The target is a bacterial Appr-1-p processing domain-containing protein.

Target sequence: MTTGGLLSARYVIHTVGPVWRGGEKGEPDILGSCYRNCLRLAAEKGLQSIAFPSIGTGAYGYPVEEAAPVALSAVATFLRKEKKAPGLVRFVLFNVETLRAYHEAIEVL

Starting antibody Fv, with heavy (HC) and light (LC) chains each numbered sequentially: VH: EVQLQQSGAELVRAGSSVKMSCKASGYTFTNSYMNWVKQRPGQGLEWIGYIDADDGETKYNEKFKGKTTLTVDKSSSTAYMQLRSLTSEDSAVYFCARMYKYTVYKRFLYWGQGTTLTVSS VL: DISMTQGTSSLSARLGDRVTISCRASQDIRRLLNWYQQKPDGTVSLLIYYTSRLRSGVPSRFSGSGSGTDYSLTISTLEQEDIATYFCQQSRNLPWTFGGGTKLEIK

Computed backbone of the complex, before any changes:
């Protein structure tokens, strides 16, 4: 974790999602751990909010339809179990396909 | 390669208890829920319950509450299911099945080979 | 509890046939519906989750569809290796429940 510098955020957390190899190489576990580790650091710093892109769904090829349910479940599980969790978790999504995948997954979360 | 190796077939007397095992390999054991599923001969499948392999939190199908105890040993990556007060209704094949912890779309992704339990009178 | 009904317990078809296996839920399950295959040797495998998503490695002749309470599994071109019993399973509400299974045979 580093400071946000010129950004409006206090900190920037650097994480790398898995390269997609079809879903049977542990990719969901690795992706879920990425979200959990970021949330743990935010909680340790006492941060009230955190914003995420859709980790791994860009150049690393993680399909948004598979990534969205993992991301949302990881966040929901952390918020349920961790007292010091941030009060606001935001996903910043730039295209309709990604937004649709997250909307679908959240409706049945 | 993910593998779930279940313990061997059991022949036991009515009224007794049995404990069967499911040893996991090829993945991080604590990142999953371990589920158990019952199949009576010539019949369908019934979900028994699951256990969080990290903290031991369980959820049971109410039908099996009181009959079943689920536990894990993290050091050996092994899940256990104990059945008590056995009757002929407990004669079945029992499967363990891995479910990813971090997904909204819950499913039984990897299955063990099954353990056959026969309860004699 | 949500009950799952597979209306056909046994189904015979010829190699190359298109086969459809139906599954109905007692209430809306929001497409949270999985399909499993149990081979004659007892081996159980996930085929499809969330109605229509093929598990990696499952042949493309398998497909799933449905919404609300009505769902189906389709095999576009039946092959010998598809001889199995097929179970639907809902993951909307605990306890998770299975359909009674549809045993598929070659005639």
């Amino acid at each position: 974790m580093t400071t946000g510098g010129l950004l409006s955020a206090r900190y920037v957390i650097h994480t790398v999602g898995p390269v997609w190899r079809g879903g049977e190489k542990g990719e969901p576990d690795i992706l879920g751990s990425c979200y959990r580790n970021c949330l743990r650091l935010a909680a340790e710093k006492g941060l009230q909010s955190i914003a995420f892109p859709s980790i791994g769904t860009g150049a690393y090829g993680y399909p948004v339809e598979e990534a969205a349910p993992v991301a949302l479940s990881a966040v929901a599980t952390f918020l349920r179990k961790e007292k010091k969790a941030p009060g606001l978790v935001r996903f910043v999504l730039f295209n309709v396909e990604t937004l649709r995948a997250y909307h679908e997954a959240i409706e049945v979360l | 390669e993910v593998q779930l190796q279940q313990s061997g077939a059991e022949l036991v007397r009515a009224g007794s208890s049995v404990k069967m095992s499911c040893k996991a390999s090829g993945y991080t054991f604590t990142n999953s829920y371990m589920n158990w599923v019952k199949q009576r001969p010539g019949q369908g499948l019934e979900w028994i319950g699951y256990i969080d392999a990290d903290d031991g939190e369980t959820k049971y199908n109410e039908k099996f509450k009181g009959k079943t105890t689920l536990t894990v040993d993290k050091s050996s990556s092994t899940a256990y299911m104990q059945l008590r007060s056995l009757t002929s209704e407990d004669s079945a094949v029992y499967f363990c099945a891995r479910m990813y912890k971090y997904t909204v779309y819950k499913r039984f992704l990897y299955w063990g080979q099954g353990t056959t339990l026969t309860v004699s009178s | 509890d949500i009950s799952m009904t597979q209306g056909t317990s046994s189904l015979s078809a010829r190699l190359g046939d298109r086969v459809t296996i139906s599954c109905r839920a007692s209430q809306d399950i929001r497409r949270l519906l999985n399909w499993y295959q149990q081979k004659p040797d007892g081996t159980v495998s996930l085929l499809i989750y969330y109605t229509s998503r093929l598990r990696s490695g499952v042949p493309s002749r398998f497909s799933g569809s449905g919404s609300g309470t009505d769902y189906s599994l389709t095999i576009s071109t039946l092959e010998q290796e598809d001889i199995a019993t097929y179970f639907c399973q809902q993951s909307r509400n605990l306890p998770w429940t299975f359909g009674g299974g549809t045993k598929l045979e070659i005639k």

All structures and outcomes reflect how a structure prediction model sees the interface, and none comes from the laboratory.

## Trial 1

HC N31D + HC D55S replaces an asparagine resting against target D29 and an aspartate paired with target K81. Predicted binding is about the same, so the starting design remains the template. D31 brings a like charge near D29 and S55 loses the salt bridge, suggesting some tolerance at both positions.

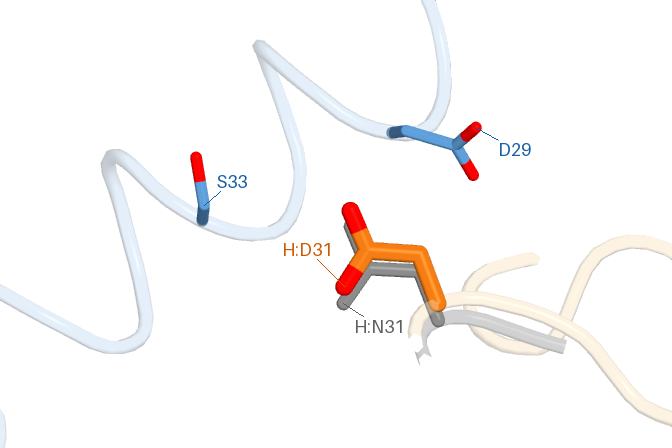
HC N31D near target D29 and S33, with the old side chain gray, the new one orange and target residues blue. Throughout, dashed lines are the polar contacts of just the one model drawn; the text follows the consensus of the predictions, so the two can differ.

## Trial 2

HC T103N alters a CDR-H3 residue whose backbone hydrogen-bonds to target S73. The variant outperforms the template in silico and replaces it. N103 keeps that bond and also packs against target P69, although HC Y100 loses a hydrogen bond to the target G23 backbone. An unbranched β-carbon may help the loop settle against the helix.

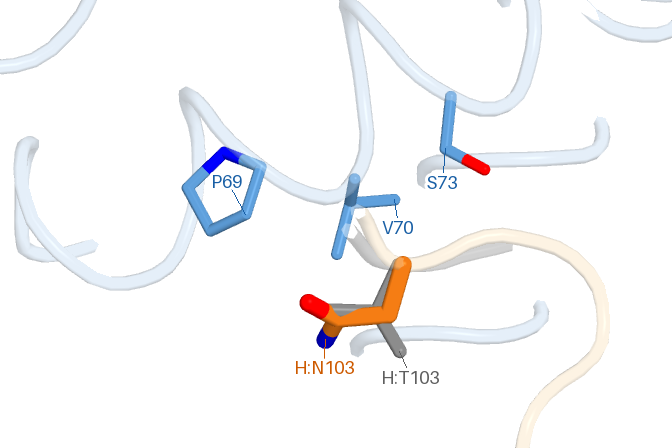
HC T103N with target P69, V70 and S73.

## Trial 3

HC N103W + LC S56H changes the asparagine beside target P69 and S73 and a serine touching target E24. The result is a far poorer predicted binder. W103 only grazes the target, H56 lies against target G22, and the backbone hydrogen bond between HC V104 and P69 disappears. Tryptophan may be too bulky here, although its effect is not isolated.

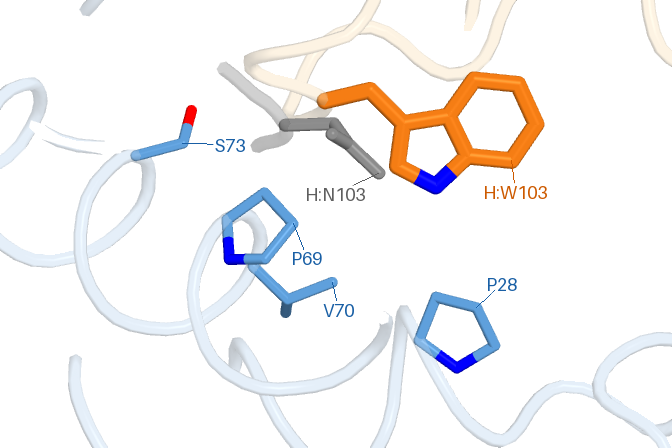
HC N103W with target P28, P69, V70 and S73.

## Trial 4

HC R98N + HC Y100F removes a salt bridge to target D29 and the hydroxyl of a ring lying on target P28. The pair is expected to hurt. F100 packs against P28 and D29, whereas N98 makes no stable contact. Because the ring still packs, the lost charge pair is the likelier cause.

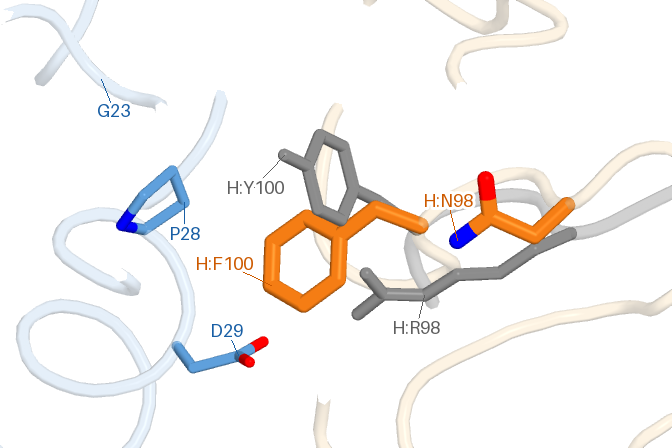
HC R98N + HC Y100F with target G23, P28 and D29.

## Trial 5

In HC N103D + LC R30I, the original residues contact target P69 and S73, and target V108, respectively. This design underperforms severely in silico. I30 still meets V108 and D103 keeps the bond to S73, but D103 leaves P69 and HC V104 loses its backbone bond there. An acid may be unwelcome on this uncharged patch, though the lost arginine could also matter.

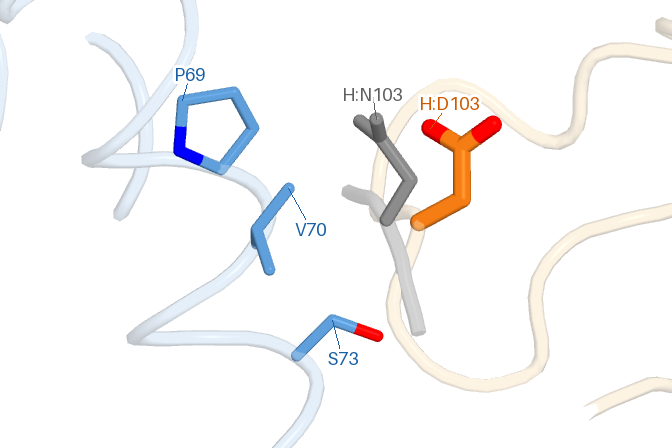
HC N103D with target P69, V70 and S73.

## Trial 6

LC S56N enlarges the CDR-L2 serine resting on target E24. The mutation is expected neither to help nor to hurt and is not kept. N56 merely brushes target G22 and E24, consistent with a peripheral position.

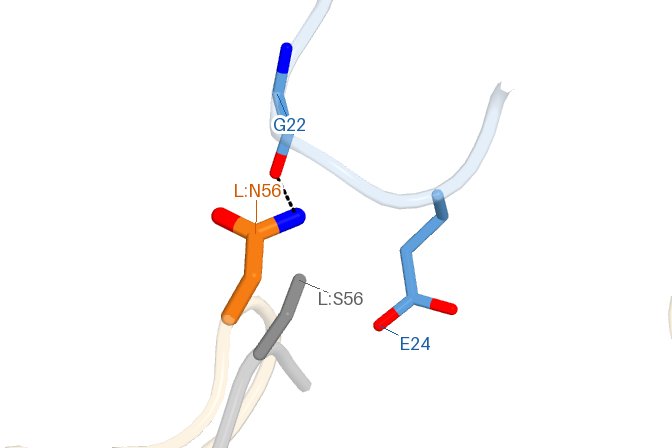
LC S56N with target G22 and E24.

## Trial 7

HC D55S + LC R92A removes a partner of target K81 and a CDR-L3 arginine that skims target V108. The variant is a poorer predicted binder. Neither replacement holds a contact, and links from HC E57 to K81, LC R30 to V108 and LC Y50 to target E104 vanish. Since D55S was tolerated in trial 1, albeit in another background, R92 may support its neighbours indirectly.

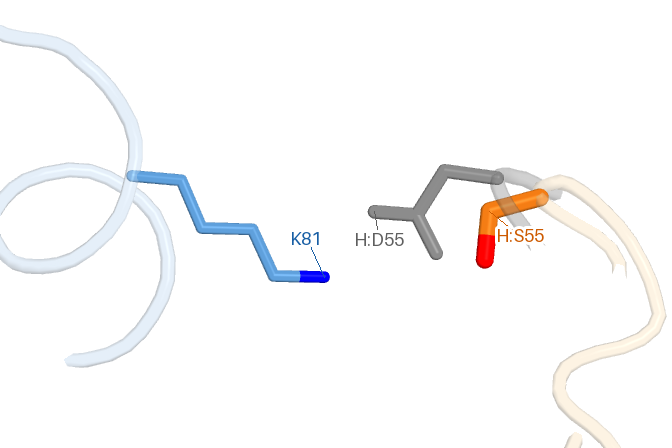
HC D55S with target K81.

## Trial 8

HC Y102Q + LC R30W replaces a ring lying across target R36, A74 and T77, along with the arginine on target V108. In silico, it underperforms by a wide margin. Q102 touches only A74, hydrogen-bonding to its backbone, and W30 scarcely reaches V108. HC D52 and HC E57 also release target K81. One hydrogen bond probably cannot replace broad aromatic packing, but either mutation may contribute.

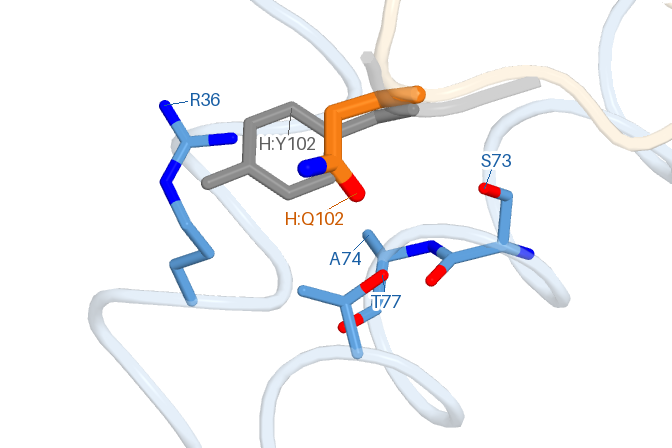
HC Y102Q with target R36, S73, A74 and T77.

## Trial 9

HC E57N neutralizes a CDR-H2 glutamate bridging target R80 and K81. Predicted binding is essentially unchanged, and the template stays. N57 has no lasting contact, while hydrogen bonds form from HC N31 to target D29 and from HC Y105 to the target A105 backbone. These may compensate, or the neighbouring aspartates may suffice for K81.

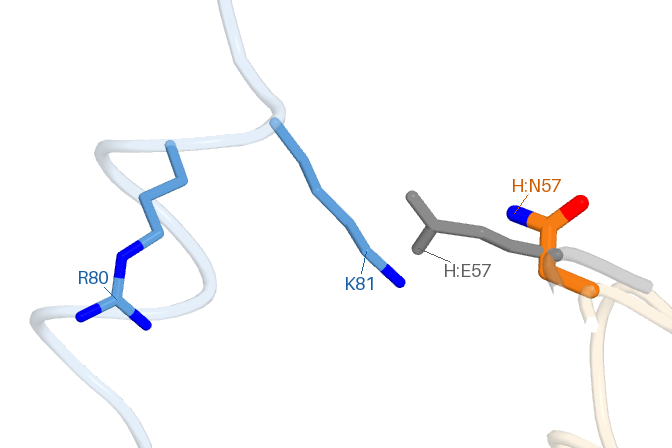
HC E57N with target R80 and K81.

## Trial 10

HC Y102G + HC N103P rewrites the loop segment covering target R36, A74, T77, P69 and S73. The combination is expected to hurt. G102 loses contact, P103 packs against target V70 and S73 with a backbone bond to V70, and the antibody shifts, breaking the CDR-H2 salt bridges to target K81. Losing the ring while altering backbone flexibility plausibly unseats the loop.

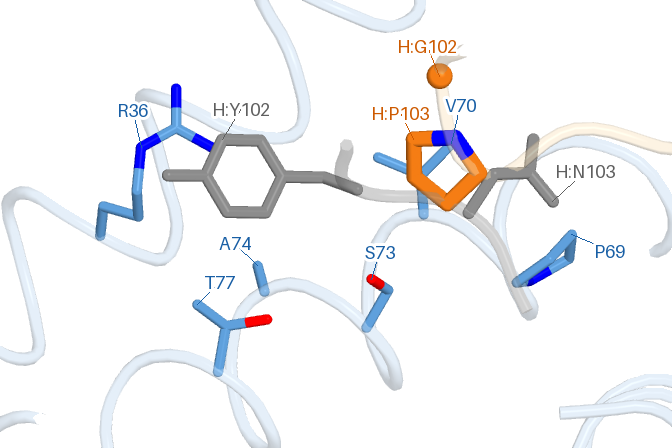
HC Y102G + HC N103P with target R36, P69, V70, S73, A74 and T77.

## Trial 11

HC Y102W + LC R30K changes the ring on target R36, A74 and T77 and the arginine on target V108. This better predicted binder becomes the template. W102 retains the tyrosine's contacts and extends to target G32, S33 and S73, while K30 hardly touches V108. The larger indole, spanning two helices, probably explains the gain, although it is not tested alone.

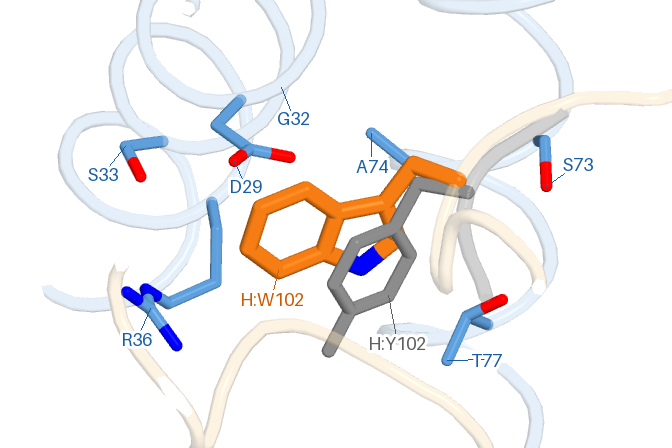
HC Y102W with target D29, G32, S33, R36, S73, A74 and T77.

## Trial 12

HC Y110M + LC Y49L replaces tyrosines that hydrogen-bond to target E24 and E66, respectively, the latter from the framework. The design is expected to bind much more weakly. Neither new residue engages the target, and HC W102 loses target S33 and S73. Methionine and leucine cannot donate side-chain hydrogen bonds to these glutamates, which likely accounts for some of the loss.

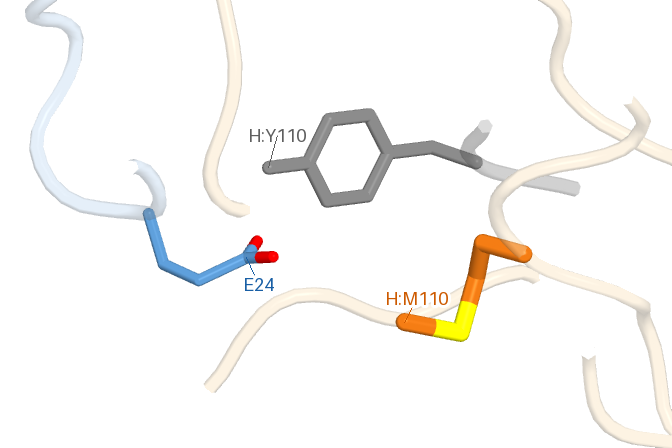
HC Y110M with target E24.

## Trial 13

HC D55E + HC Y100R lengthens a partner of target K81 and replaces the ring on target P28. The variant underperforms in silico. E55 keeps its salt bridge, and R100 packs against P28 while pairing with target D29, though LC R53 stops packing against target E65. These contacts do not readily explain the decline.

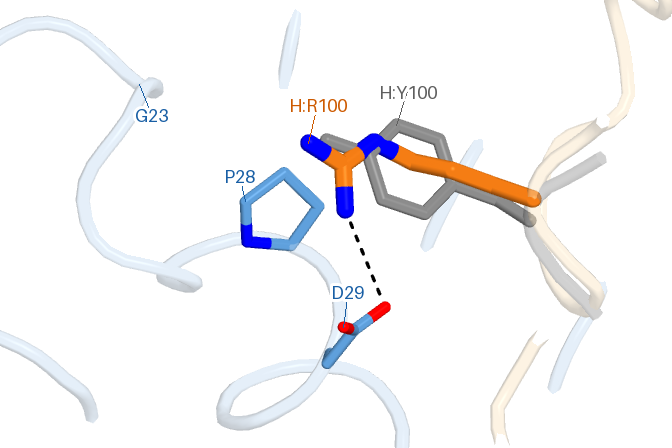
HC Y100R with target G23, P28 and D29.

## Trial 14

LC S56G strips the side chain touching target E24. It performs on a par with the template in silico and is set aside. G56 retains only a faint contact, and LC R53 loses a salt bridge to target E104. As in trial 6, position 56 appears to contribute little.

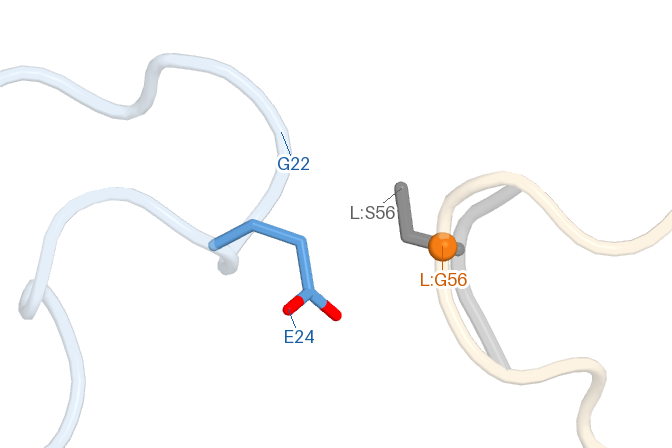
LC S56G with target G22 and E24.

## Trial 15

HC N31L + HC V104A alters an asparagine grazing target D29 and S33 and a valine contacting target P69, S73, V108 and L109. The pair is expected to help and is carried forward. L31 packs against D29, and A104 keeps L109 and P69, including the backbone bond. LC Y49 now packs against target E66, and LC R53 switches its salt bridge from target E104 to E66. A smaller residue at 104 may let the loop seat better, but L31 could equally be responsible.

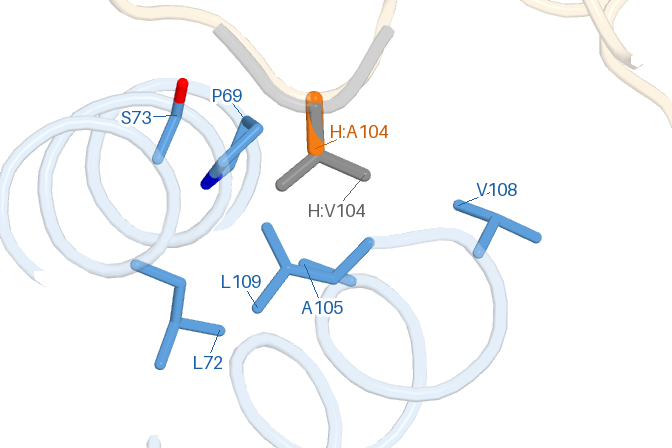
HC V104A with target P69, L72, S73, A105, V108 and L109.

## What the predictions favor

The best design carries HC N31L + HC Y102W + HC T103N + HC V104A + LC R30K. It is a far better predicted binder than the start, with a confidently modelled interface.

Its sequence: VH: EVQLQQSGAELVRAGSSVKMSCKASGYTFTLSYMNWVKQRPGQGLEWIGYIDADDGETKYNEKFKGKTTLTVDKSSSTAYMQLRSLTSEDSAVYFCARMYKWNAYKRFLYWGQGTTLTVSS VL: DISMTQGTSSLSARLGDRVTISCRASQDIKRLLNWYQQKPDGTVSLLIYYTSRLRSGVPSRFSGSGSGTDYSLTISTLEQEDIATYFCQQSRNLPWTFGGGTKLEIK

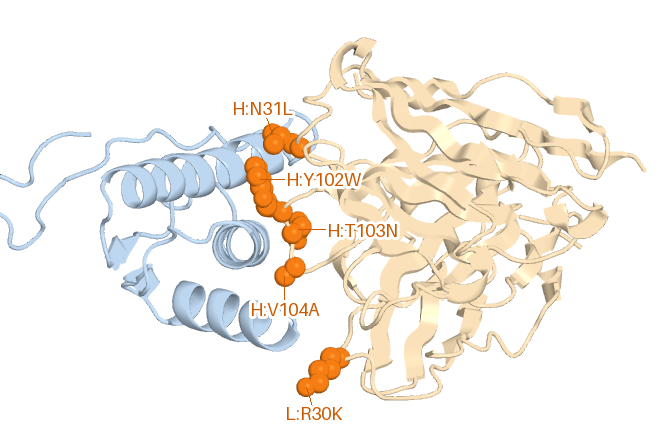
The whole final complex, with the target pale blue, the binder pale orange and side chains differing from the start as orange spheres.

The predictions favor an interface centred on CDR-H3: a large aromatic at HC 102 between the target helices bearing R36 and A74, asparagine at HC 103, and a small residue at HC 104, with backbone hydrogen bonds to target S73 and P69. Around this core, they favor a ring at HC 100 on target P28, arginine at HC 98 for target D29, and tyrosines at HC 110 and LC 49 for target E24 and E66. Acidic CDR-H2 residues complement target R80 and K81, though HC E57 is dispensable, and LC 56 accepts asparagine or glycine.

The changes to avoid are losing the ring at HC 102, placing tryptophan, aspartate or proline at HC 103, removing the glutamate-binding tyrosines, and perhaps truncating LC R92. Each comes from a paired mutation, so its individual cost remains an inference.